Designing a minibinder against 4,5-dioxygenase

The target is a 4,5-dioxygenase from Pseudomonadota.

Target sequence: MIPADPARRSGESPAVESWHAHVYFDAATRDAAWALRERIVATFGAAMQMGRFHERPVGPHPRWSYQVAFKPEEFARIATWLALHHDGLDVFLHPNTGDALTDHRDRAIWIGRSHVLDLAVLGG

Starting binder sequence: MREELERILRRVIYFAADPDSPVDEEFKREVERFVRAYGLVEPFERYARENGYSGEDLHIGLYMFAIEELRRLLR

Structure prediction before any mutation:
Amino acid sequence: MIPADPARRSGESPAVESWHAHVYFDAATRDAAWALRERIVATFGAAMQMGRFHERPVGPHPRWSYQVAFKPEEFARIATWLALHHDGLDVFLHPNTGDALTDHRDRAIWIGRSHVLDLAVLGG
Amino acid sequence: MREELERILRRVIYFAADPDSPVDEEFKREVERFVRAYGLVEPFERYARENGYSGEDLHIGLYMFAIEELRRLLR
């Protein structure tokens, strides 16, 4: 019988407040990235928040990118769709738990190829 | 002095990690005060030009620049 000790449960995982998916691109794939961006907006609408189209590295991201932000209850639908429709673009997903370094370093999910993040920005 | 710089560094990293979040104007002004107090305005302006930070993205450049300078000061 597993005891119902509250102290043991206090070591539980942090709450996931939201997810970000970052679609990576560069000058050569810019048009493909924009087309995918439009499909994401058309498919998910208000179920996510679309960020700006960054034509330079920003924050910890080593490539050009845009951000799709969504709530945990949308994860299965959005992540599945991205896995099927990323059109060869690489996608970096991470949760938001309040610990940005850990979220980017240890909790990354990659669709396509992974990339080396600039974790120094995050204190890594 | 060191503790104040460490506090600013932790918080500026938080905001730099989410460049699409709404701008916290109070904290942005705090970073601007740091840059001014340490004589870093012209170095920041040069950094922003060289890296293409302007307009809506200027605060992202400010935060990235501040992280580098805070780390230098805390070394």
């Amino acid at each position: 019988m597993i005891p119902a000790d509250p102290a043991r449960r206090s070591g539980e995982s942090p709450a996931v407040e939201s997810w970000h998916a970052h679609v990576y691109f560069d000058a050569a794939t810019r048009d493909a990235a924009w087309a995918l961006r439009e499909r994401i907006v058309a498919t998910f609408g208000a179920a996510m928040q679309m960020g700006r189209f960054h034509e330079r590295p920003v924050g910890p991201h080593p490539r050009w990118s845009y951000q799709v932000a969504f709530k945990p209850e949308e994860f299965a639908r959005i992540a599945t769709w991205l896995a099927l429709h990323h059109d060869g673009l690489d996608v970096f997903l991470h949760p938001n738990t309040g610990d940005a370094l850990t979220d980017h370093r240890d909790r990354a999910i990659w669709i396509g190829r992974s990339h080396v993040l600039d974790l120094a920005v995050l204190g890594g | 002095m060191r503790e104040e710089l460490e506090r600013i560094l932790r918080r500026v990293i938080y905001f730099a990690a989410d460049p699409d979040s709404p701008v916290d104007e109070e904290f942005k002004r705090e970073v601007e005060r740091f840059v001014r107090a340490y004589g870093l305005v012209e170095p920041f302006e040069r950094y922003a030009r060289e890296n293409g930070y302007s307009g809506e993205d200027l605060h992202i450049g400010l935060y990235m620049f501040a992280i580098e300078e805070l780390r230098r000061l805390l070394r």

Every structure and every effect on binding described here is a computed prediction, not a measurement.

How does the binder mutant D18→F/E56→D compare with the starting design? It is predicted to be tolerated, with no clear gain, so the start remains the working design. Both edits lie in loops. D18 only grazes the target's H20 and Q67, whereas the larger F18 rests against H20, N96 and A100. Residue 56 gains a backbone hydrogen bond to target R52, and binder I60 meets target V58. These added contacts bring no evident benefit.

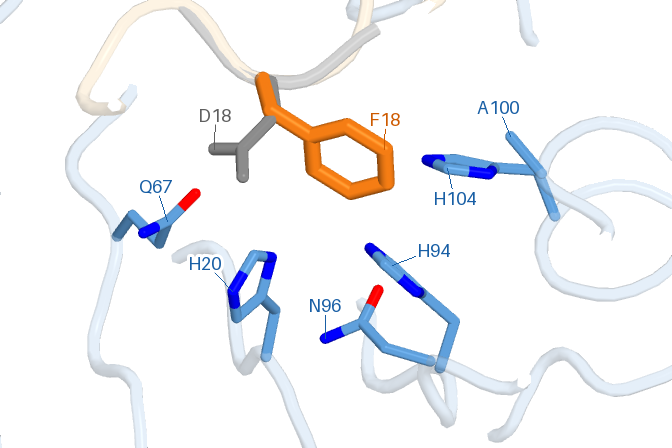
Binder edit D18→F, with the old side chain in gray, the new one in orange and target residues, including H20, Q67, N96 and A100, in blue. Dashes in these pictures mark polar contacts in a single prediction; the text follows the consensus of the predictions, so the two can differ.

What follows from the loop edits P19→D/Y53→H? The calculation disfavors them. In the working design, P19 lies against target V58 and Y53 against target R56, but the mutant cannot be placed reliably on the target. A charged aspartate may be a poor neighbor for valine, and histidine offers arginine a smaller ring. Either edit could be responsible.

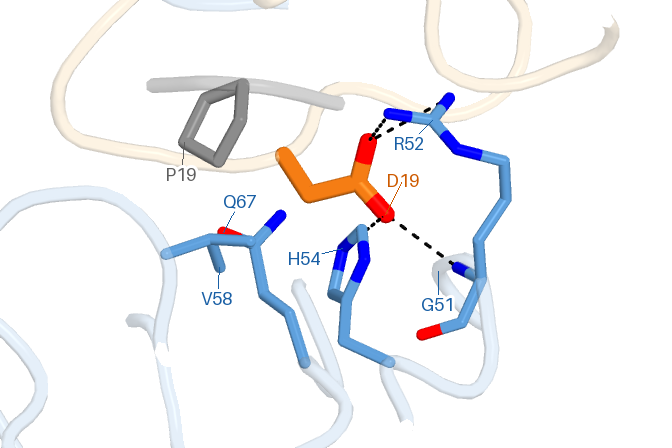
Binder edit P19→D, shown with target R52, H54 and V58.

How does I13→M/D20→W fare? It is predicted to be damaging, and no dependable complex emerges. I13, in the binder's first helix, normally touches target L122. The loop residue D20 does much more: it sits against target G51, forms a salt bridge with R52, and hydrogen-bonds to H54 and the R52 backbone. A bulky, neutral tryptophan seems unlikely to replace that network, although the methionine may also contribute.

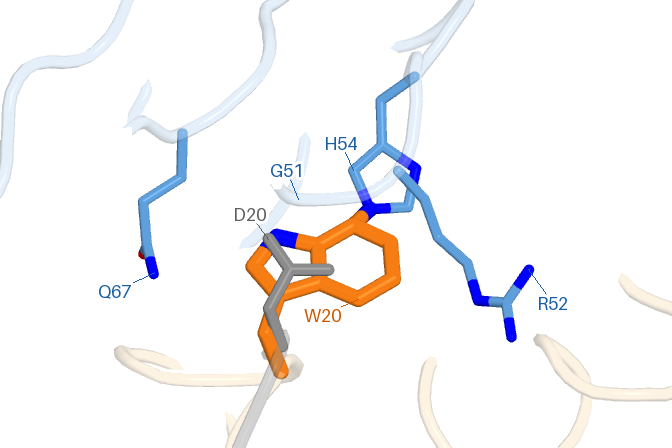
Binder edit D20→W, shown with target G51, R52, H54 and Q67.

What does D20→Y do on its own? This mutant is disfavored by the calculation, and its position on the target is uncertain. Here the loss can be assigned to position 20. Tyrosine can make hydrogen bonds, but it lacks the negative charge and holds its hydroxyl much farther out, so it probably cannot engage target R52 and H54 as aspartate does.

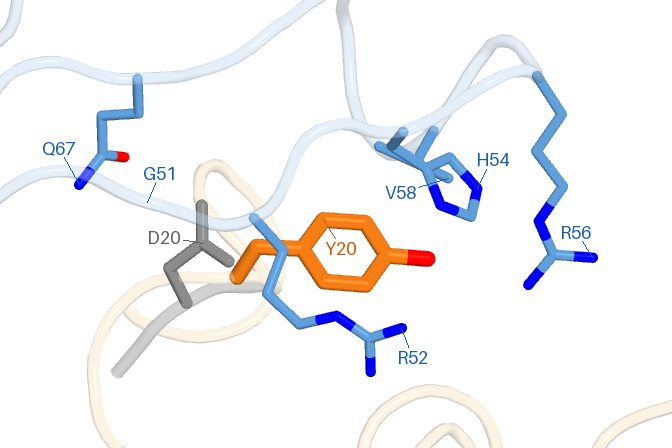
Binder edit D20→Y, with target G51, R52, H54 and R56 among the residues drawn.

What is the effect of I13→Q/A17→Q/R49→E/M64→R? The combination is predicted to be damaging and yields no trustworthy binding arrangement. Beforehand, I13 contacts target L122, and A17 in the same helix skims P60, A100, H104 and L122. Binder R49, in the third helix, has no steady partner, while M64, in the fourth, leans on target V121. Crowding at 17 or charge at 64 could explain the loss, but the four edits cannot be separated here.

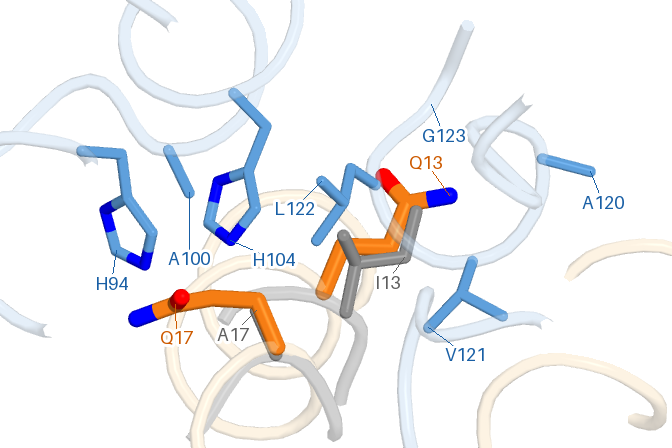
Binder edits A17→Q and I13→Q, shown with target A100, H104, V121 and L122.

What happens with I13→V? The edit is predicted to be tolerated, and the working design stays as it is. Valine is one carbon smaller than isoleucine but similarly branched and nonpolar, and it still reaches target L122. The extra carbon appears to add little to that contact.

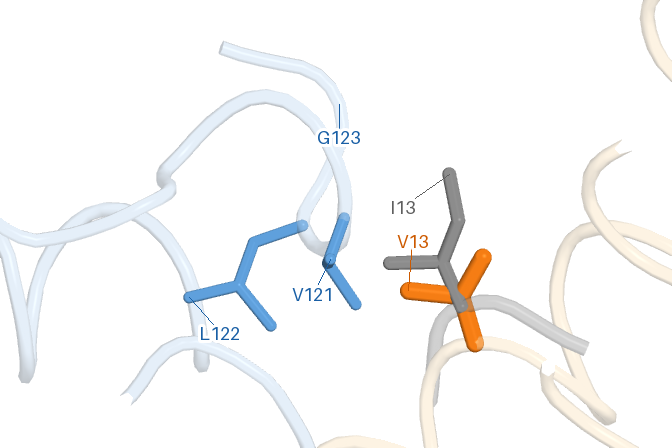
Binder edit I13→V beside target V121, L122 and G123.

How do the binder's loops respond to D18→N/P19→V/D20→E/G52→A? The set is predicted to be tolerated, without a gain that would carry it forward. N18 stays at the fringe of target H20. V19 keeps proline's contact with target V58 and adds a backbone hydrogen bond to R52. E20 reproduces aspartate's interactions with target G51, R52 and H54 while also reaching Q67, and A52 retains the backbone hydrogen bond to target R56. Keeping 19 nonpolar and 20 acidic probably explains why so little changes.

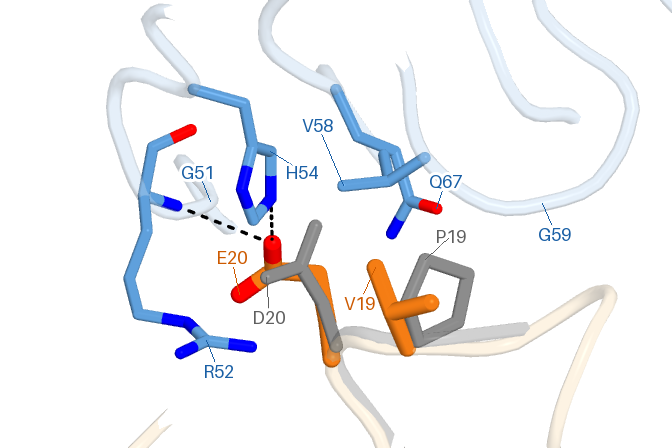
Binder edits D20→E and P19→V, shown with target G51, R52, H54, V58 and Q67.

What does I13→Q do alone? It is predicted to be strongly advantageous, and this mutant becomes the working design. In place of isoleucine's contact with target L122, glutamine hydrogen-bonds to the A120 backbone and lies against V121. Elsewhere, binder Y53 gains a hydrogen bond to the target's P57 backbone, I60 meets target V58 and M64 meets target G59, while R71 loses its hydrogen bond to target A120. An amide suits exposed backbone and may help seat the whole binder. The earlier four-edit mutant evidently masked this benefit.

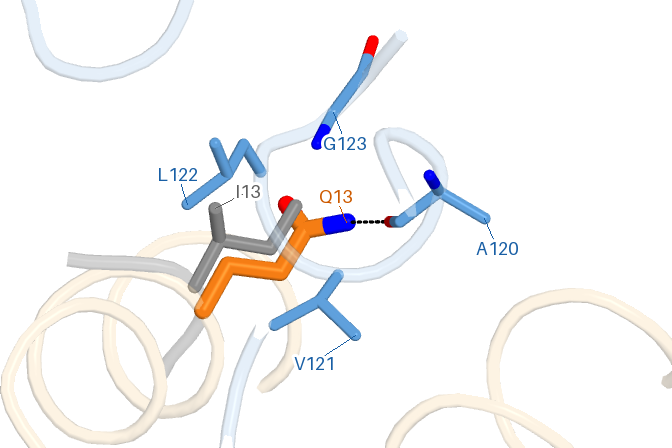
Binder edit I13→Q beside target A120, V121, L122 and G123.

With Q13 in place, how does M64→I fare? The calculation strongly disfavors it and finds no reliable way to seat the binder. Methionine's long, flexible side chain touches both G59 and V121 of the target. Isoleucine is also nonpolar, but it is shorter and branches near the backbone, which suggests that reach and shape matter at this helix position.

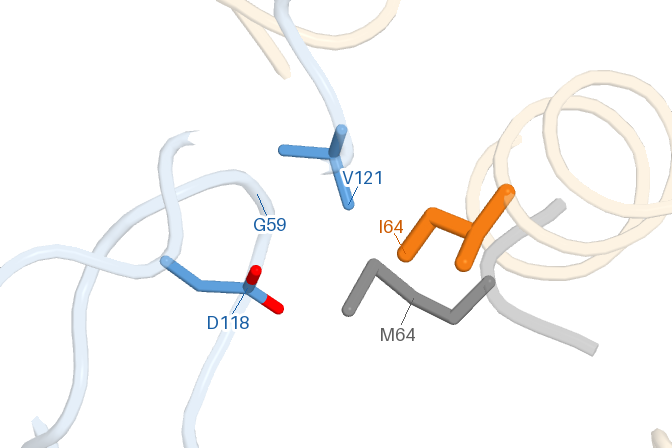
Binder edit M64→I, shown with target G59, D118 and V121.

What comes of Y53→S/R71→W? The pair is predicted to be severely damaging. Y53 lies along target R56 and hydrogen-bonds to the P57 backbone, whereas serine scarcely reaches R56. In the fourth helix, R71 rests on target A120, but tryptophan only brushes A120 and G123. Both sites lose close contact, so either may account for the result, and a new hydrogen bond from binder D57 to target H54 does not compensate.

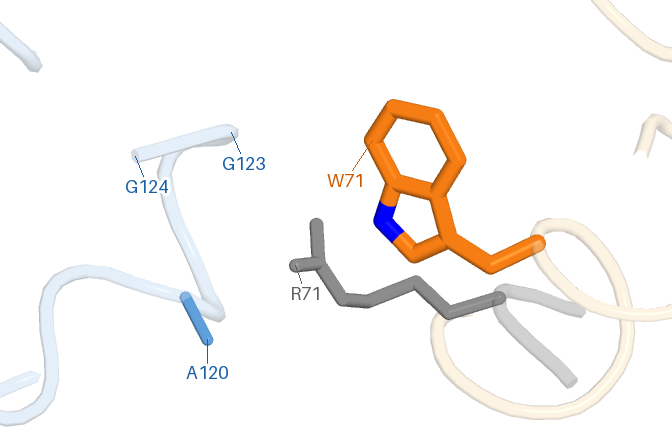
Binder edit R71→W, shown with target A120, G123 and G124.

What is the outcome of the loop edit D57→W? It is strongly disfavored by the calculation, leaving no dependable picture of the complex. D57 forms salt bridges with both R52 and R56 of the target. Tryptophan removes the charge and puts a large ring beside these arginines, and either change could unsettle the interface.

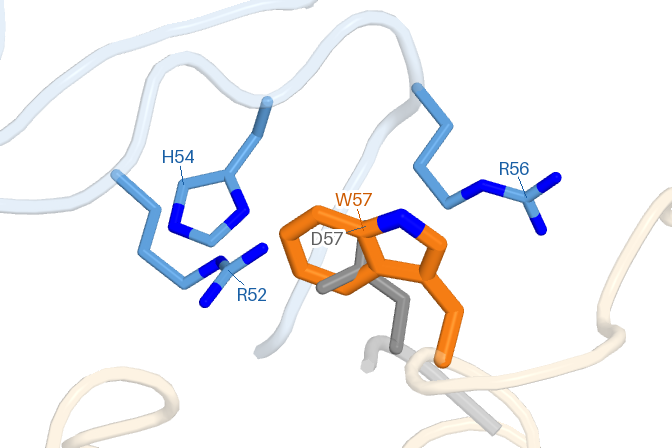
Binder edit D57→W beside target R52, H54 and R56.

How does Q13→I/D18→H/Y53→F/R71→Q compare with the working design? It is predicted to be damaging. I13 returns to target L122, giving up glutamine's contacts with A120 and V121. H18 only grazes target H20, and F53 stays against target R56 without the hydrogen bond to P57. There are gains too: Q71 bonds to the target's A120 backbone, E56 forms a salt bridge with target R52, and M64 reaches target V58. Undoing the helpful edit at 13 is the likeliest cause, though this mutant does not isolate it.

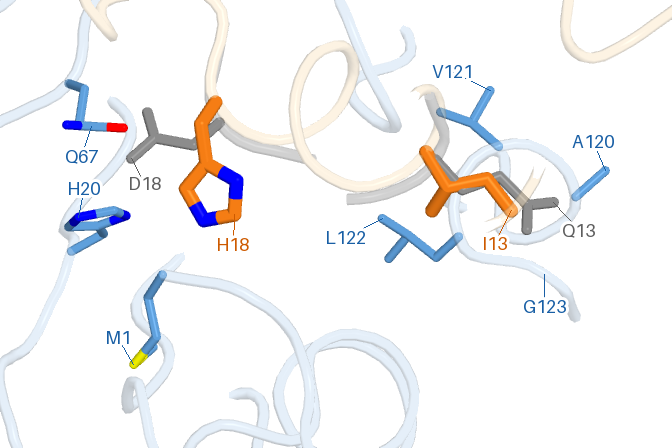
Binder edits Q13→I and D18→H, shown with target H20, Q67, A120, V121 and L122.

What does A16→V do in the first helix? It is favored by the calculation and joins the working design. Alanine makes only glancing contact with target G59, P60 and V121, while valine settles against V121, plausibly filling a small nonpolar gap. Farther away, binder E56 gains close contact and a salt bridge with target R52, and D57 gains a hydrogen bond to target H54.

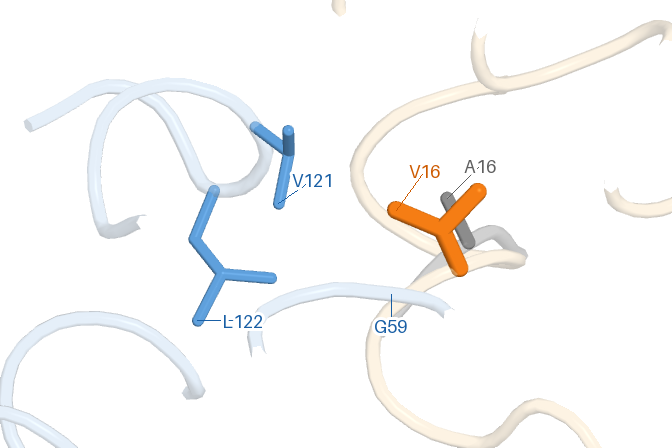
Binder edit A16→V beside target G59, V121 and L122.

How does this design respond to M64→N? The edit is predicted to be highly damaging. Methionine here rests on target G59, but the shorter, polar asparagine has no lasting partner. Binder Y53 and D57 also lose their hydrogen bonds to target P57 and H54, respectively, and E56 no longer nestles against target R52. As with isoleucine, the side chain may simply be too short to span the interface.

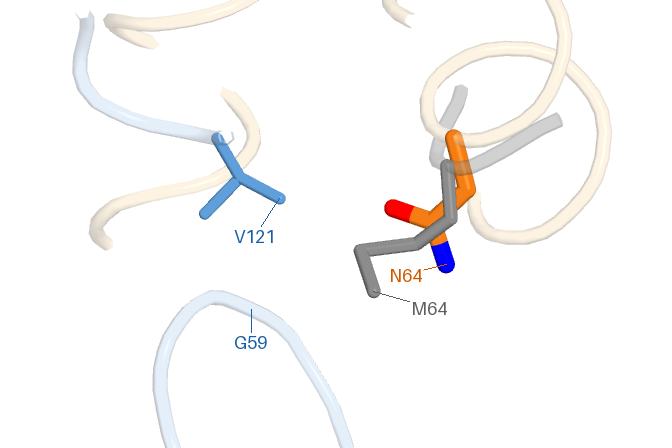
Binder edit M64→N, shown with target G59 and V121.

What about P19→S? The calculation strongly disfavors this mutant. Serine keeps the backbone hydrogen bond that proline now makes to target R52 but loses the contact with V58. Binder V16 also parts from target V121, and E56 loses its close contact and salt bridge with target R52. Since valine at 19 preserves the V58 contact in a tolerated mutant, nonpolar surface seems more important than the proline ring itself.

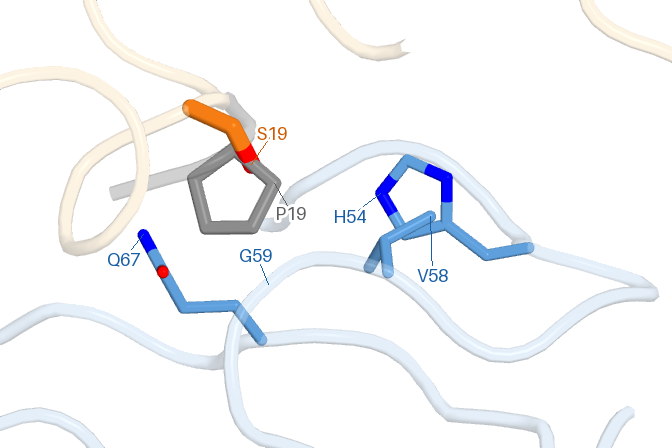
Binder edit P19→S, shown with target H54, V58, G59 and Q67.

What results from Y53→F/R71→S? The pair is predicted to be advantageous, and both edits are carried forward. F53 keeps a ring against target R56 but cannot hydrogen-bond to P57. R71 is by now bonded to the target's A120 backbone again, whereas S71 makes no steady contact. Binder E56 also loses its salt bridge with target R52, and D57 fits less closely against target R56. These losses do not explain the gain, but they suggest that neither the hydroxyl at 53 nor the arginine at 71 is essential.

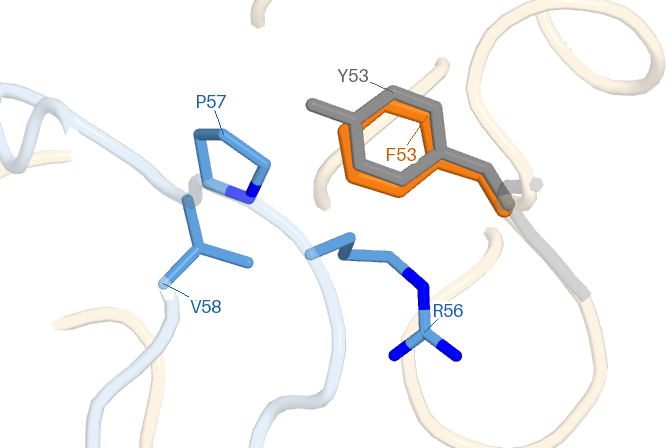
Binder edit Y53→F beside target R56, P57 and V58.

How does D18→Y/N51→R/I67→A/E68→L fare? It is favored by the calculation and becomes the working design. Y18 stays against target H20 but drops aspartate's hydrogen bond to Q67, and residue 51, in the third helix, still only skims target R56. In the fourth helix, A67 keeps the contact with target V121, and L68 covers A120 and V121 where glutamate has no steady partner.

Binder V16, F53 and D57 also close in on target G59, V58 and R56, respectively. Meanwhile D57 loses its bonds to target R52 and H54, and binder E56 draws away from R52. Leucine's added nonpolar contact is a plausible source of the gain, but no edit can be credited alone.

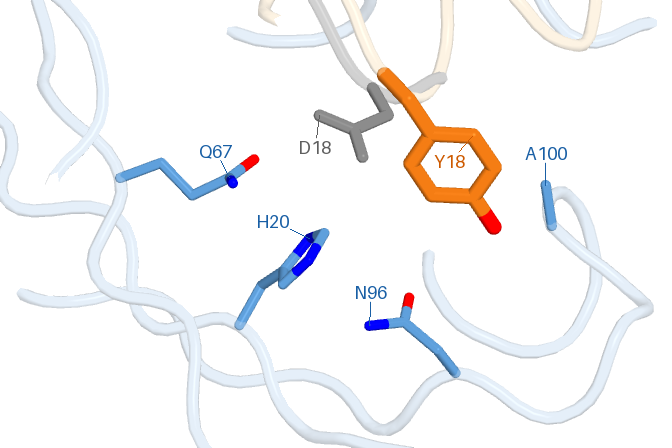
Binder edit D18→Y, shown with target H20, Q67, N96 and A100.

What is the effect of F53→I/H59→D? It is predicted to be damaging, so neither edit is kept. Phenylalanine spans target R56 and V58, while isoleucine reaches only R56. In the fourth helix, D59 loses histidine's faint contact with target R52. Binder Y18 shifts from target H20 to N96, and D20 loses its hold on target G51 and the R52 backbone, although binder E56 and D57 re-engage R52. Losing the ring may be the cause, but the new charge could also matter.

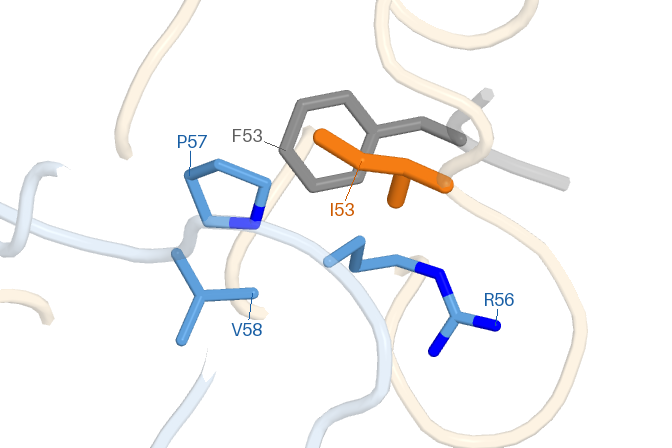
Binder edit F53→I beside target R56, P57 and V58.

The best design overall carries I13→Q/A16→V/D18→Y/N51→R/Y53→F/I67→A/E68→L/R71→S. The calculation strongly favors it over the start and models its interface with confidence.

Final binder sequence: MREELERILRRVQYFVAYPDSPVDEEFKREVERFVRAYGLVEPFERYARERGFSGEDLHIGLYMFAALELSRLLR

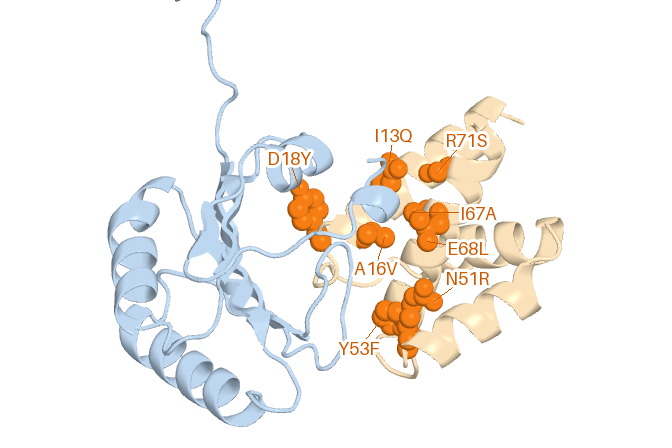
The whole final complex, with the target in pale blue, the binder in pale orange and side chains that differ from the start as orange spheres.

Against the target's stretch from G51 to G59, the predictions favor acidic residues flanked by nonpolar ones. Binder position 20 suits aspartate, with glutamate tolerated in combination, facing target R52 and H54. Position 57 suits aspartate paired with target R56, which also hydrogen-bonds to the binder's backbone at 52. Target V58 is well served by proline or perhaps valine at 19, isoleucine at 60 and phenylalanine at 53, although every edit at 53 comes with others.

Around target A120 to L122, the predictions favor glutamine at 13, valine at 16 and a long, flexible methionine at 64, with the latter two bridging target G59 and V121. In the final complex Q13 rests against target L122, so its earlier hydrogen bond may not be the whole reason for its value. Alanine at 67 and leucine at 68 extend the nonpolar face as part of a favored group of edits. The calculation argues against large aromatic residues at 20 or 57, shorter side chains at 64 and small polar ones at 19, and extra contacts alone do not ensure stronger predicted binding.